A helical minibinder for LuxU

LuxU is a phosphorelay protein of the Vibrio quorum-sensing pathway. The site considered here is a mostly helical surface, with a nonpolar center and charged side chains around its rim.

The target sequence is: MIKYRIDEALFQKSTGAEFTSNKGIHFRRLAVSGLKALHADVIEQSYSNKTLAHRLKGIVSACGLNDVASVCQKLELYDGVLNEKRTRKIISDMALNSICSLSI

The starting design, a 65-residue minibinder, is: LDFAQKLLKLLNVADKQIQAATKDFDALEAKNPGDPKVISAFKKRMAKIVDKFDAKAEILQKEDQ

Computed backbone of the complex, before any changes:
Amino acid sequence: MIKYRIDEALFQKSTGAEFTSNKGIHFRRLAVSGLKALHADVIEQSYSNKTLAHRLKGIVSACGLNDVASVCQKLELYDGVLNEKRTRKIISDMALNSICSLSI
Amino acid sequence: LDFAQKLLKLLNVADKQIQAATKDFDALEAKNPGDPKVISAFKKRMAKIVDKFDAKAEILQKEDQ
């Protein structure tokens, strides 16, 4: 799995905690828990790709995963235009790699 | 470049192409409302953009595996 670049300044602004602090680690564990639940929903195909991209964007934006958030924004915008199976695979892969990037 | 950065570059290209295709379609549709040739040309142009993105995204995802 690949680790993404994290904007630690944005992480601190969003959460009020430094990325490696005890409070920051607590927030990262909460975010990882949310990403695991999201990934399970992607696999189960329980929601539309628009909803899944929106949820992924919300979690990773708070965590300083700026490129992932930007990808999610465009996937959400072009829901119904881009290939559905391809989009779902992208969301799945980015969710897993975001977990890796935030894990302690 | 990591996977998200490479994918964002591909999406930005597709986004610009979709915007250009939509702009051209809107101009032609305004002159010829409901013209089947205008609609067909737009659909073909959009399909090419989407298929190109899909093929390139597949390559990136296989490299990430």

On the target, Val71, Leu75, Leu82 and Ile90 form the center, bordered by Asp67, Lys74, Tyr78, Arg86 and Asp93. The binder lays two helices across this surface. Every structure here is a prediction, and every judgment of binding is drawn from those predictions without measurement. Each candidate is made from, and compared with, the working design, meaning the best so far. Replacements are carried forward only where stated.

The first candidate has glutamine in place of Ala57, which sits in the binder's second helix against the target's Arg86. It ranks worse. The glutamine only grazes Arg86 and Ile90, while binder Glu58 loses its close fit with Arg86 and binder Gln61 its hydrogen bond to it. A small side chain probably leaves the arginine room to settle among these partners.

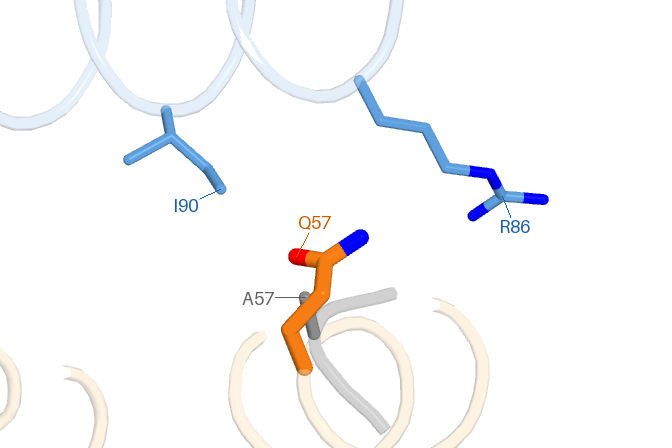
Glutamine in place of Ala57 near Arg86 and Ile90, with the old side chain gray, the new one orange and target residues blue. The close-ups each come from a single predicted structure, whose polar contacts are dashed; the text counts only contacts that most of the models share.

In the first helix, tryptophan goes in place of Leu11 and valine in place of Asp15. The leucine touches target Val71, Lys74 and Leu75; the aspartate forms a salt bridge with Lys74 and a hydrogen bond with Tyr78. The result is a large predicted loss, with no reliable placement of the binder. Crowding, the removal of polar bonds, or both could be responsible.

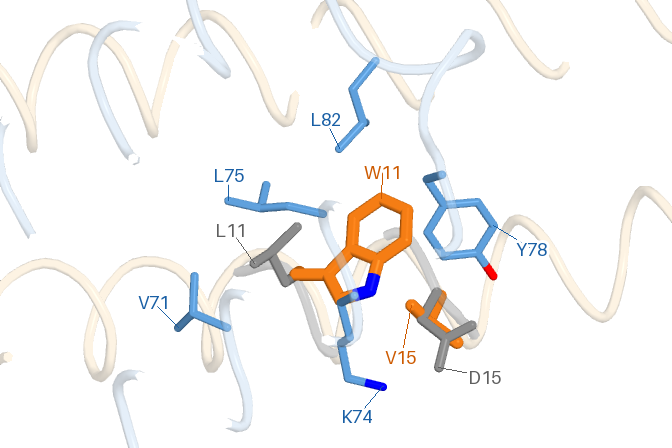
Trp11 and Val15 overlaid on the earlier design's pose, with target Val71, Lys74, Leu75 and Tyr78.

Another candidate combines phenylalanine in place of Ala4, which touches target Tyr4 and Asp67, with arginine in place of Leu7, which meets Val71 and Ile90. The calculation strongly disfavors it and settles on no convincing complex. Burying a charge among nonpolar groups is usually costly, though the bulky ring may also interfere.

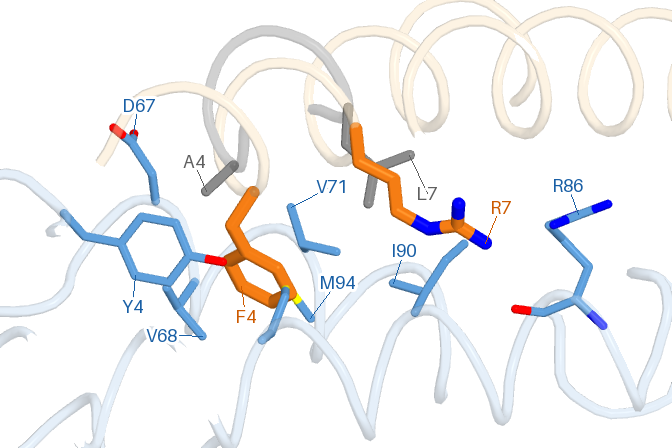
Phe4 and Arg7 overlaid on the earlier design's pose, with target Tyr4, Asp67, Val71 and Ile90.

Lysine is tried in place of Asp54, a second-helix residue that lies against target Arg86 and forms a salt bridge with it. This candidate ranks far worse, and its bound position is uncertain. Reversing the charge presumably turns attraction to the arginine into repulsion.

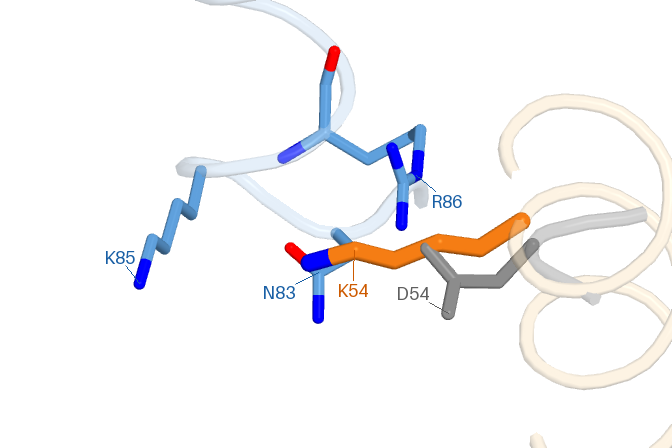
Lysine in place of Asp54, overlaid on the earlier design's pose beside target Asn83, Lys85 and Arg86.

Next comes isoleucine in place of Leu8, which rests on target Ser70, Val71 and Lys74. It underperforms by a wide margin in silico, leaving no dependable model of the complex. The two residues are isomers, so shape is the likely issue: isoleucine branches closer to the backbone and may fit this surface poorly.

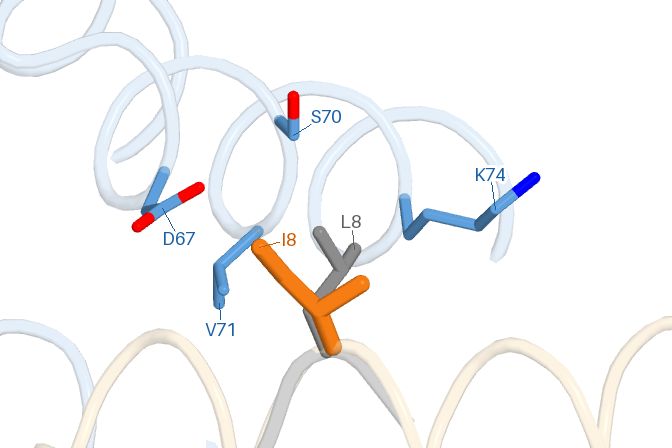
Isoleucine in place of Leu8, with target Asp67, Ser70, Val71 and Lys74.

Arginine goes in place of both Ile18 and Gln61. The isoleucine leans on target Tyr78, while the glutamine touches Lys89 and hydrogen-bonds to Arg86 and Asp93. The pair is predicted to diminish binding. Arg18 still meets Tyr78, and Arg61 forms a salt bridge with Asp93 but lies near the positive Lys89. Binder Asp54 also loses its salt bridge to Arg86. That disturbance may outweigh the new contacts, although neither replacement is tested alone.

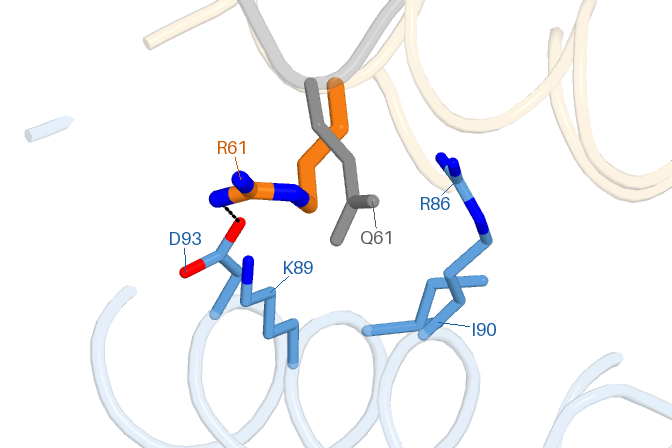
Arginine in place of Gln61, with target Arg86, Lys89, Ile90 and Asp93.

Arginine is then tried in place of Gln19, a first-helix residue in faint contact with target Tyr78. The predicted gain is large, and Arg19 enters the working design. The arginine only brushes Leu77 and Tyr78, so the contacts do not explain the improvement.

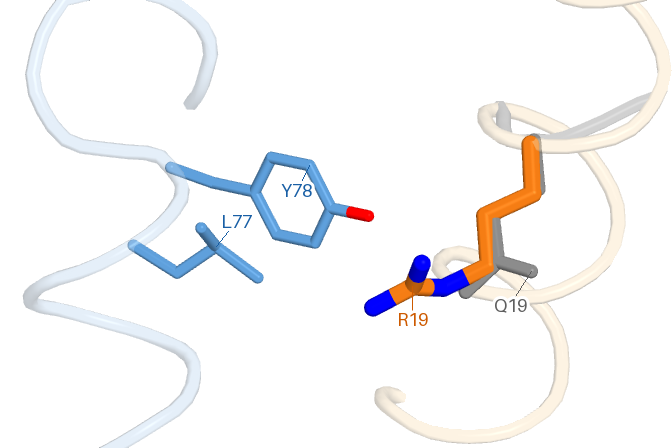
Arginine in place of Gln19, with target Leu77 and Tyr78.

Methionine goes in place of Leu11, the residue seated against target Val71, Lys74 and Leu75. The calculation disfavors it. Methionine keeps Lys74 and Leu75 but trades Val71 for Leu82, and binder Arg19 now lies near the like-charged Lys74. A branched leucine may fill this spot better than a flexible, unbranched chain.

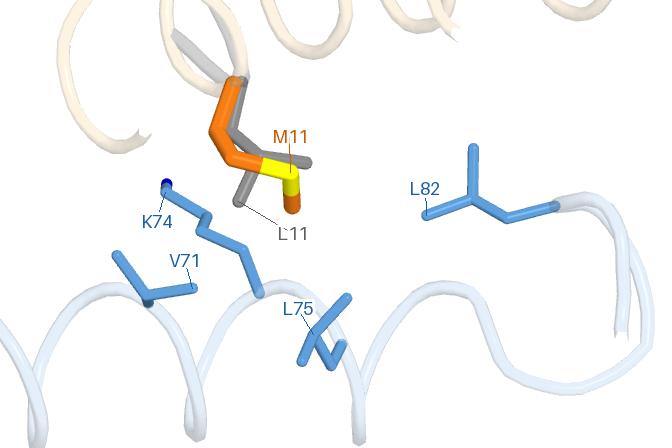
Methionine in place of Leu11, with target Val71, Lys74, Leu75 and Leu82.

The next candidate has glutamate in place of Asp15, the partner of target Lys74 and Tyr78. It underperforms in silico. Both the salt bridge and the hydrogen bond survive, and binder Asn12 adds a hydrogen bond to Lys74. The contacts offer no clear reason, though a longer side chain may cost more to hold still.

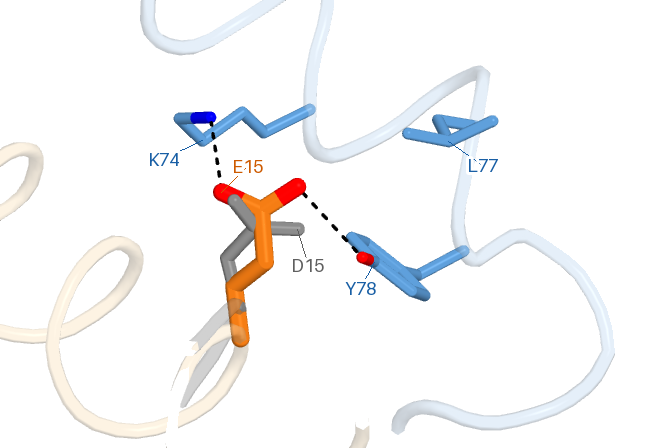
Glutamate in place of Asp15, with target Lys74, Leu77 and Tyr78.

Isoleucine goes in place of Leu7, which contacts target Val71 and Ile90. This is predicted to boost binding, and Ile7 joins Arg19 in the working design. It keeps both partners, while binder Phe3 gains contact with Ile90 and Asp93, and binder Asp54 with Asn83. The altered shape may help the helices seat themselves. The same exchange thus has opposite outcomes at neighboring positions 7 and 8.

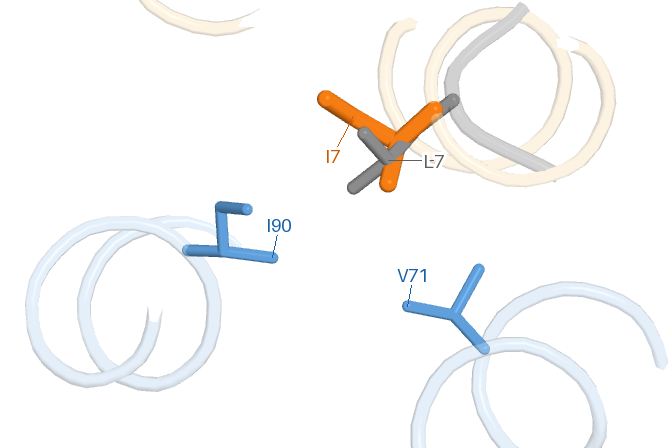
Isoleucine in place of Leu7, with target Val71 and Ile90.

Leucine in place of Ala4 is paired with tryptophan in place of Arg19. The alanine now touches target Tyr4, Asp67 and Val68, and the arginine skims Leu77 and Tyr78. A large predicted loss follows. Leu4 exchanges Val68 for Met94, Trp19 finds no lasting partner, and binder Asp2 and Phe3 lose contacts. Bulk at position 4 may displace the start of the helix, but giving up Arg19 could matter as much.

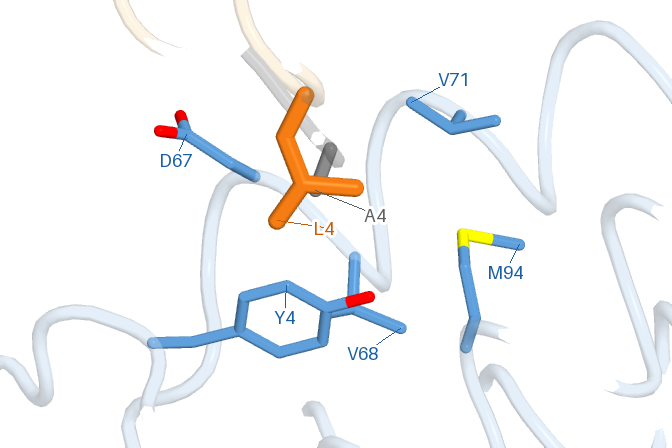
Leucine in place of Ala4, with target Tyr4, Asp67, Val68 and Met94.

In the second helix, isoleucine goes in place of Met46, which grazes target Val81, and asparagine in place of Asp54, which touches Asn83 and pairs with Arg86. The candidate ranks far worse. Ile46 remains marginal, and Asn54 only just reaches Asn83 and Arg86. The missing salt bridge is a plausible cause, consistent with the lysine result, though Ile46 may contribute.

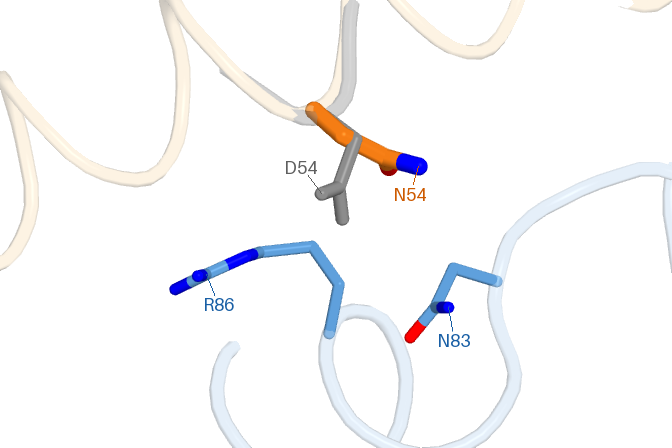
Asparagine in place of Asp54, with target Asn83 and Arg86.

Threonine in place of Asp2 is combined with glutamate in place of Asp15. Asp2, in the binder's opening loop, touches target Tyr4 near the like-charged Asp67; Asp15 bonds to Lys74 and Tyr78. The ranking is essentially unchanged, and neither is kept. Thr2 retains Tyr4, Glu15 retains both partners, and binder Val50 gains Leu82. Relief of repulsion might offset the cost seen earlier for glutamate.

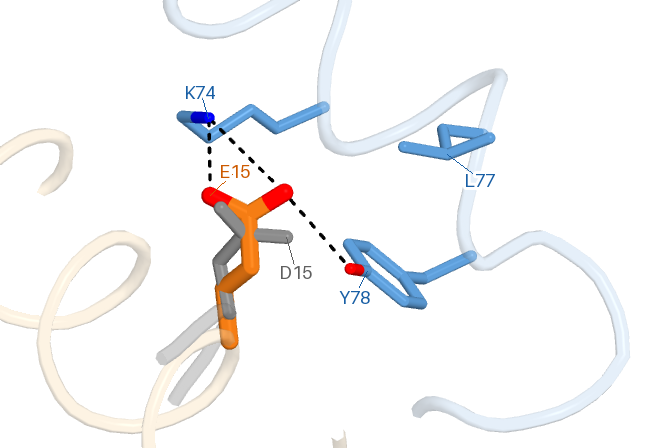
Glutamate in place of Asp15, beside target Lys74, Leu77 and Tyr78.

Asparagine goes in place of Asp64, which sits at the end of the second helix near target Asp93. The calculation shows no real preference, so Asp64 stays. The asparagine lightly meets Ile2, Asp93 and Asn97, while binder Phe3 loses contact with Ile90. Repulsion at this edge may simply matter little.

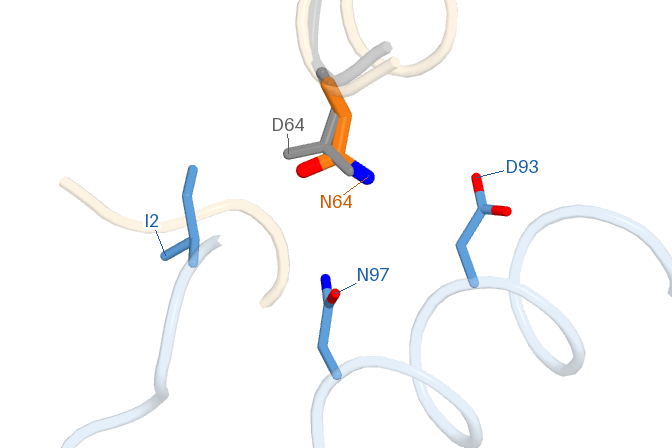
Asparagine in place of Asp64, with target Ile2, Asp93 and Asn97.

Threonine again goes in place of Asp2, beside target Tyr4 and Asp67, now with alanine in place of Leu60, a second-helix residue lacking persistent target contact. The pair is favored by the calculation, and both enter the working design. Thr2 touches Ile2 as well as Tyr4, Ala60 stays off the interface, and binder Asp54 loses contact with Asn83. Removing a negative charge near Asp67 may help, but the credit cannot be divided between the replacements.

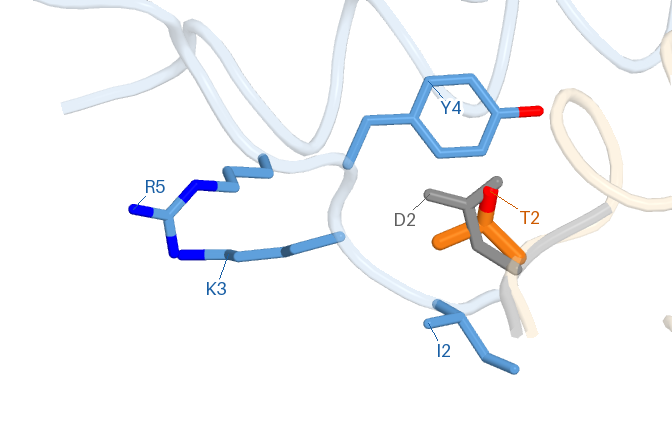
Threonine in place of Asp2, with target Ile2, Lys3, Tyr4 and Arg5.

Tryptophan in place of Leu11 is tried with leucine in place of Asp15. The old residues together engage target Val71, Lys74, Leu75 and Tyr78. This is predicted to diminish binding greatly, and no trustworthy arrangement emerges. Like valine, leucine cannot supply the aspartate's polar bonds, and the tryptophan may be too large.

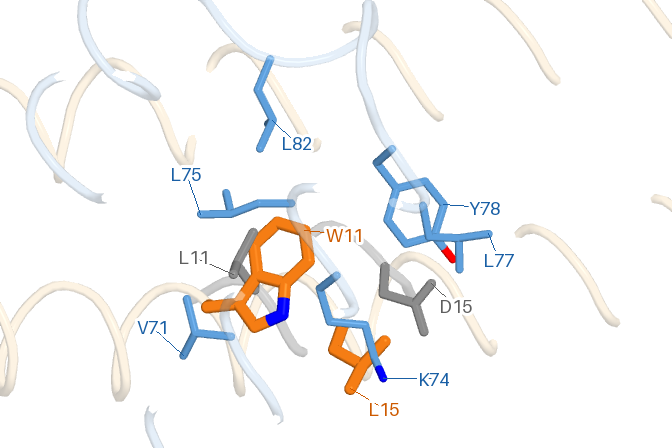
Trp11 and Leu15 overlaid on the earlier design's pose, with target Val71, Lys74, Leu75 and Tyr78.

Glutamine goes in place of Ile18, the first-helix residue resting on target Tyr78. The predicted loss is large. The glutamine makes no sustained contact, and although binder Asn12 gains a hydrogen bond to Lys74, binder Leu11 and Val50 lose Leu75 and Val81, respectively. Nonpolar contact with the tyrosine probably steadies this end of the interface.

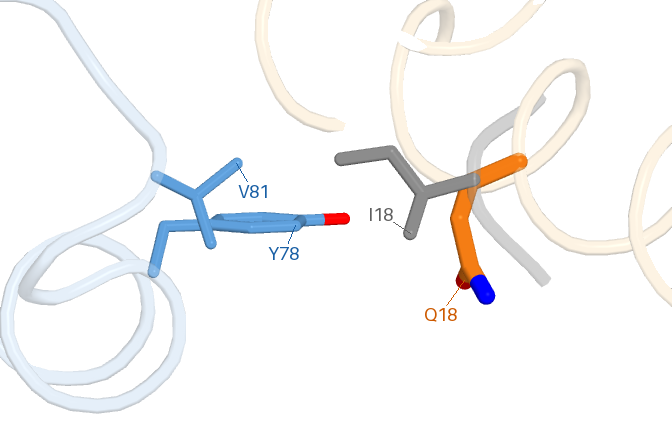
Glutamine in place of Ile18, with target Tyr78 and Val81.

Tryptophan is tried alone in place of Leu11, which still touches target Val71, Lys74 and Leu75. It ranks far worse, and the binder cannot be placed with confidence. The large indole ring probably does not fit. Since tryptophan suffices for a large loss, the paired candidates say little about valine or leucine at position 15.

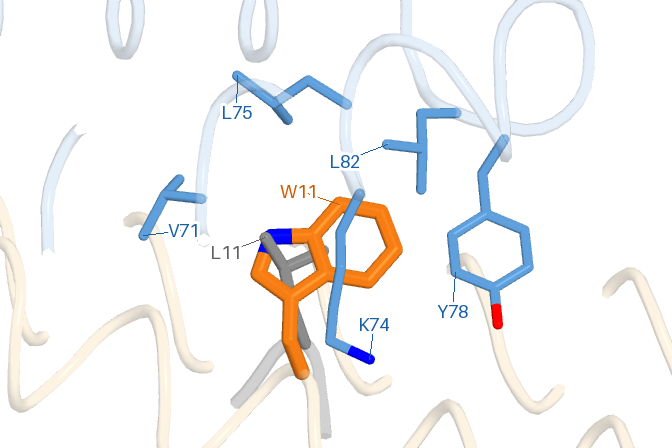
Tryptophan in place of Leu11, with target Val71, Lys74, Leu75, Tyr78 and Leu82.

The best design overall carries Thr2, Ile7, Arg19 and Ala60. It ranks far better than the start, and its interface is predicted with confidence.

Its sequence is: LTFAQKILKLLNVADKQIRAATKDFDALEAKNPGDPKVISAFKKRMAKIVDKFDAKAEIAQKEDQ

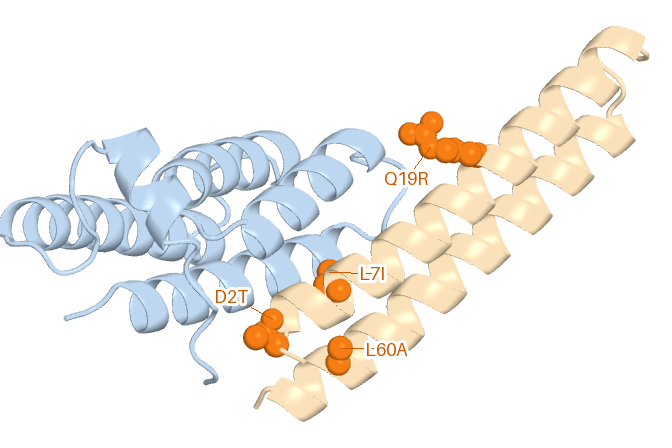
The final complex, with LuxU pale blue, the binder pale orange and side chains that differ from the start as orange spheres.

Against LuxU, the predictions favor a closely fitted nonpolar center: binder Ile7 on target Val71 and Ile90, Leu8 on Ser70 and Val71, Leu11 on Val71, Lys74 and Leu75, and Ile18 on Tyr78. The binder's Phe3, Val50 and Phe53 extend this surface but are not varied. At the rim, the predictions favor aspartates at binder positions 15 and 54, facing target Lys74 and Arg86, with a small Ala57 apparently letting binder Glu58 and Gln61 share that arginine. They also favor Arg19, for reasons the contacts leave open, and Thr2 together with Ala60.

They disfavor tryptophan or methionine at binder position 11, isoleucine at 8, glutamine at 18 or 57, and a positive charge at 54. Bulk at 4, arginine at 7 or 61, and a neutral residue at 54 are suspect, though seen only in combination. In these models, an added hydrogen bond or salt bridge is no assurance of a better design when the surrounding fit is disturbed.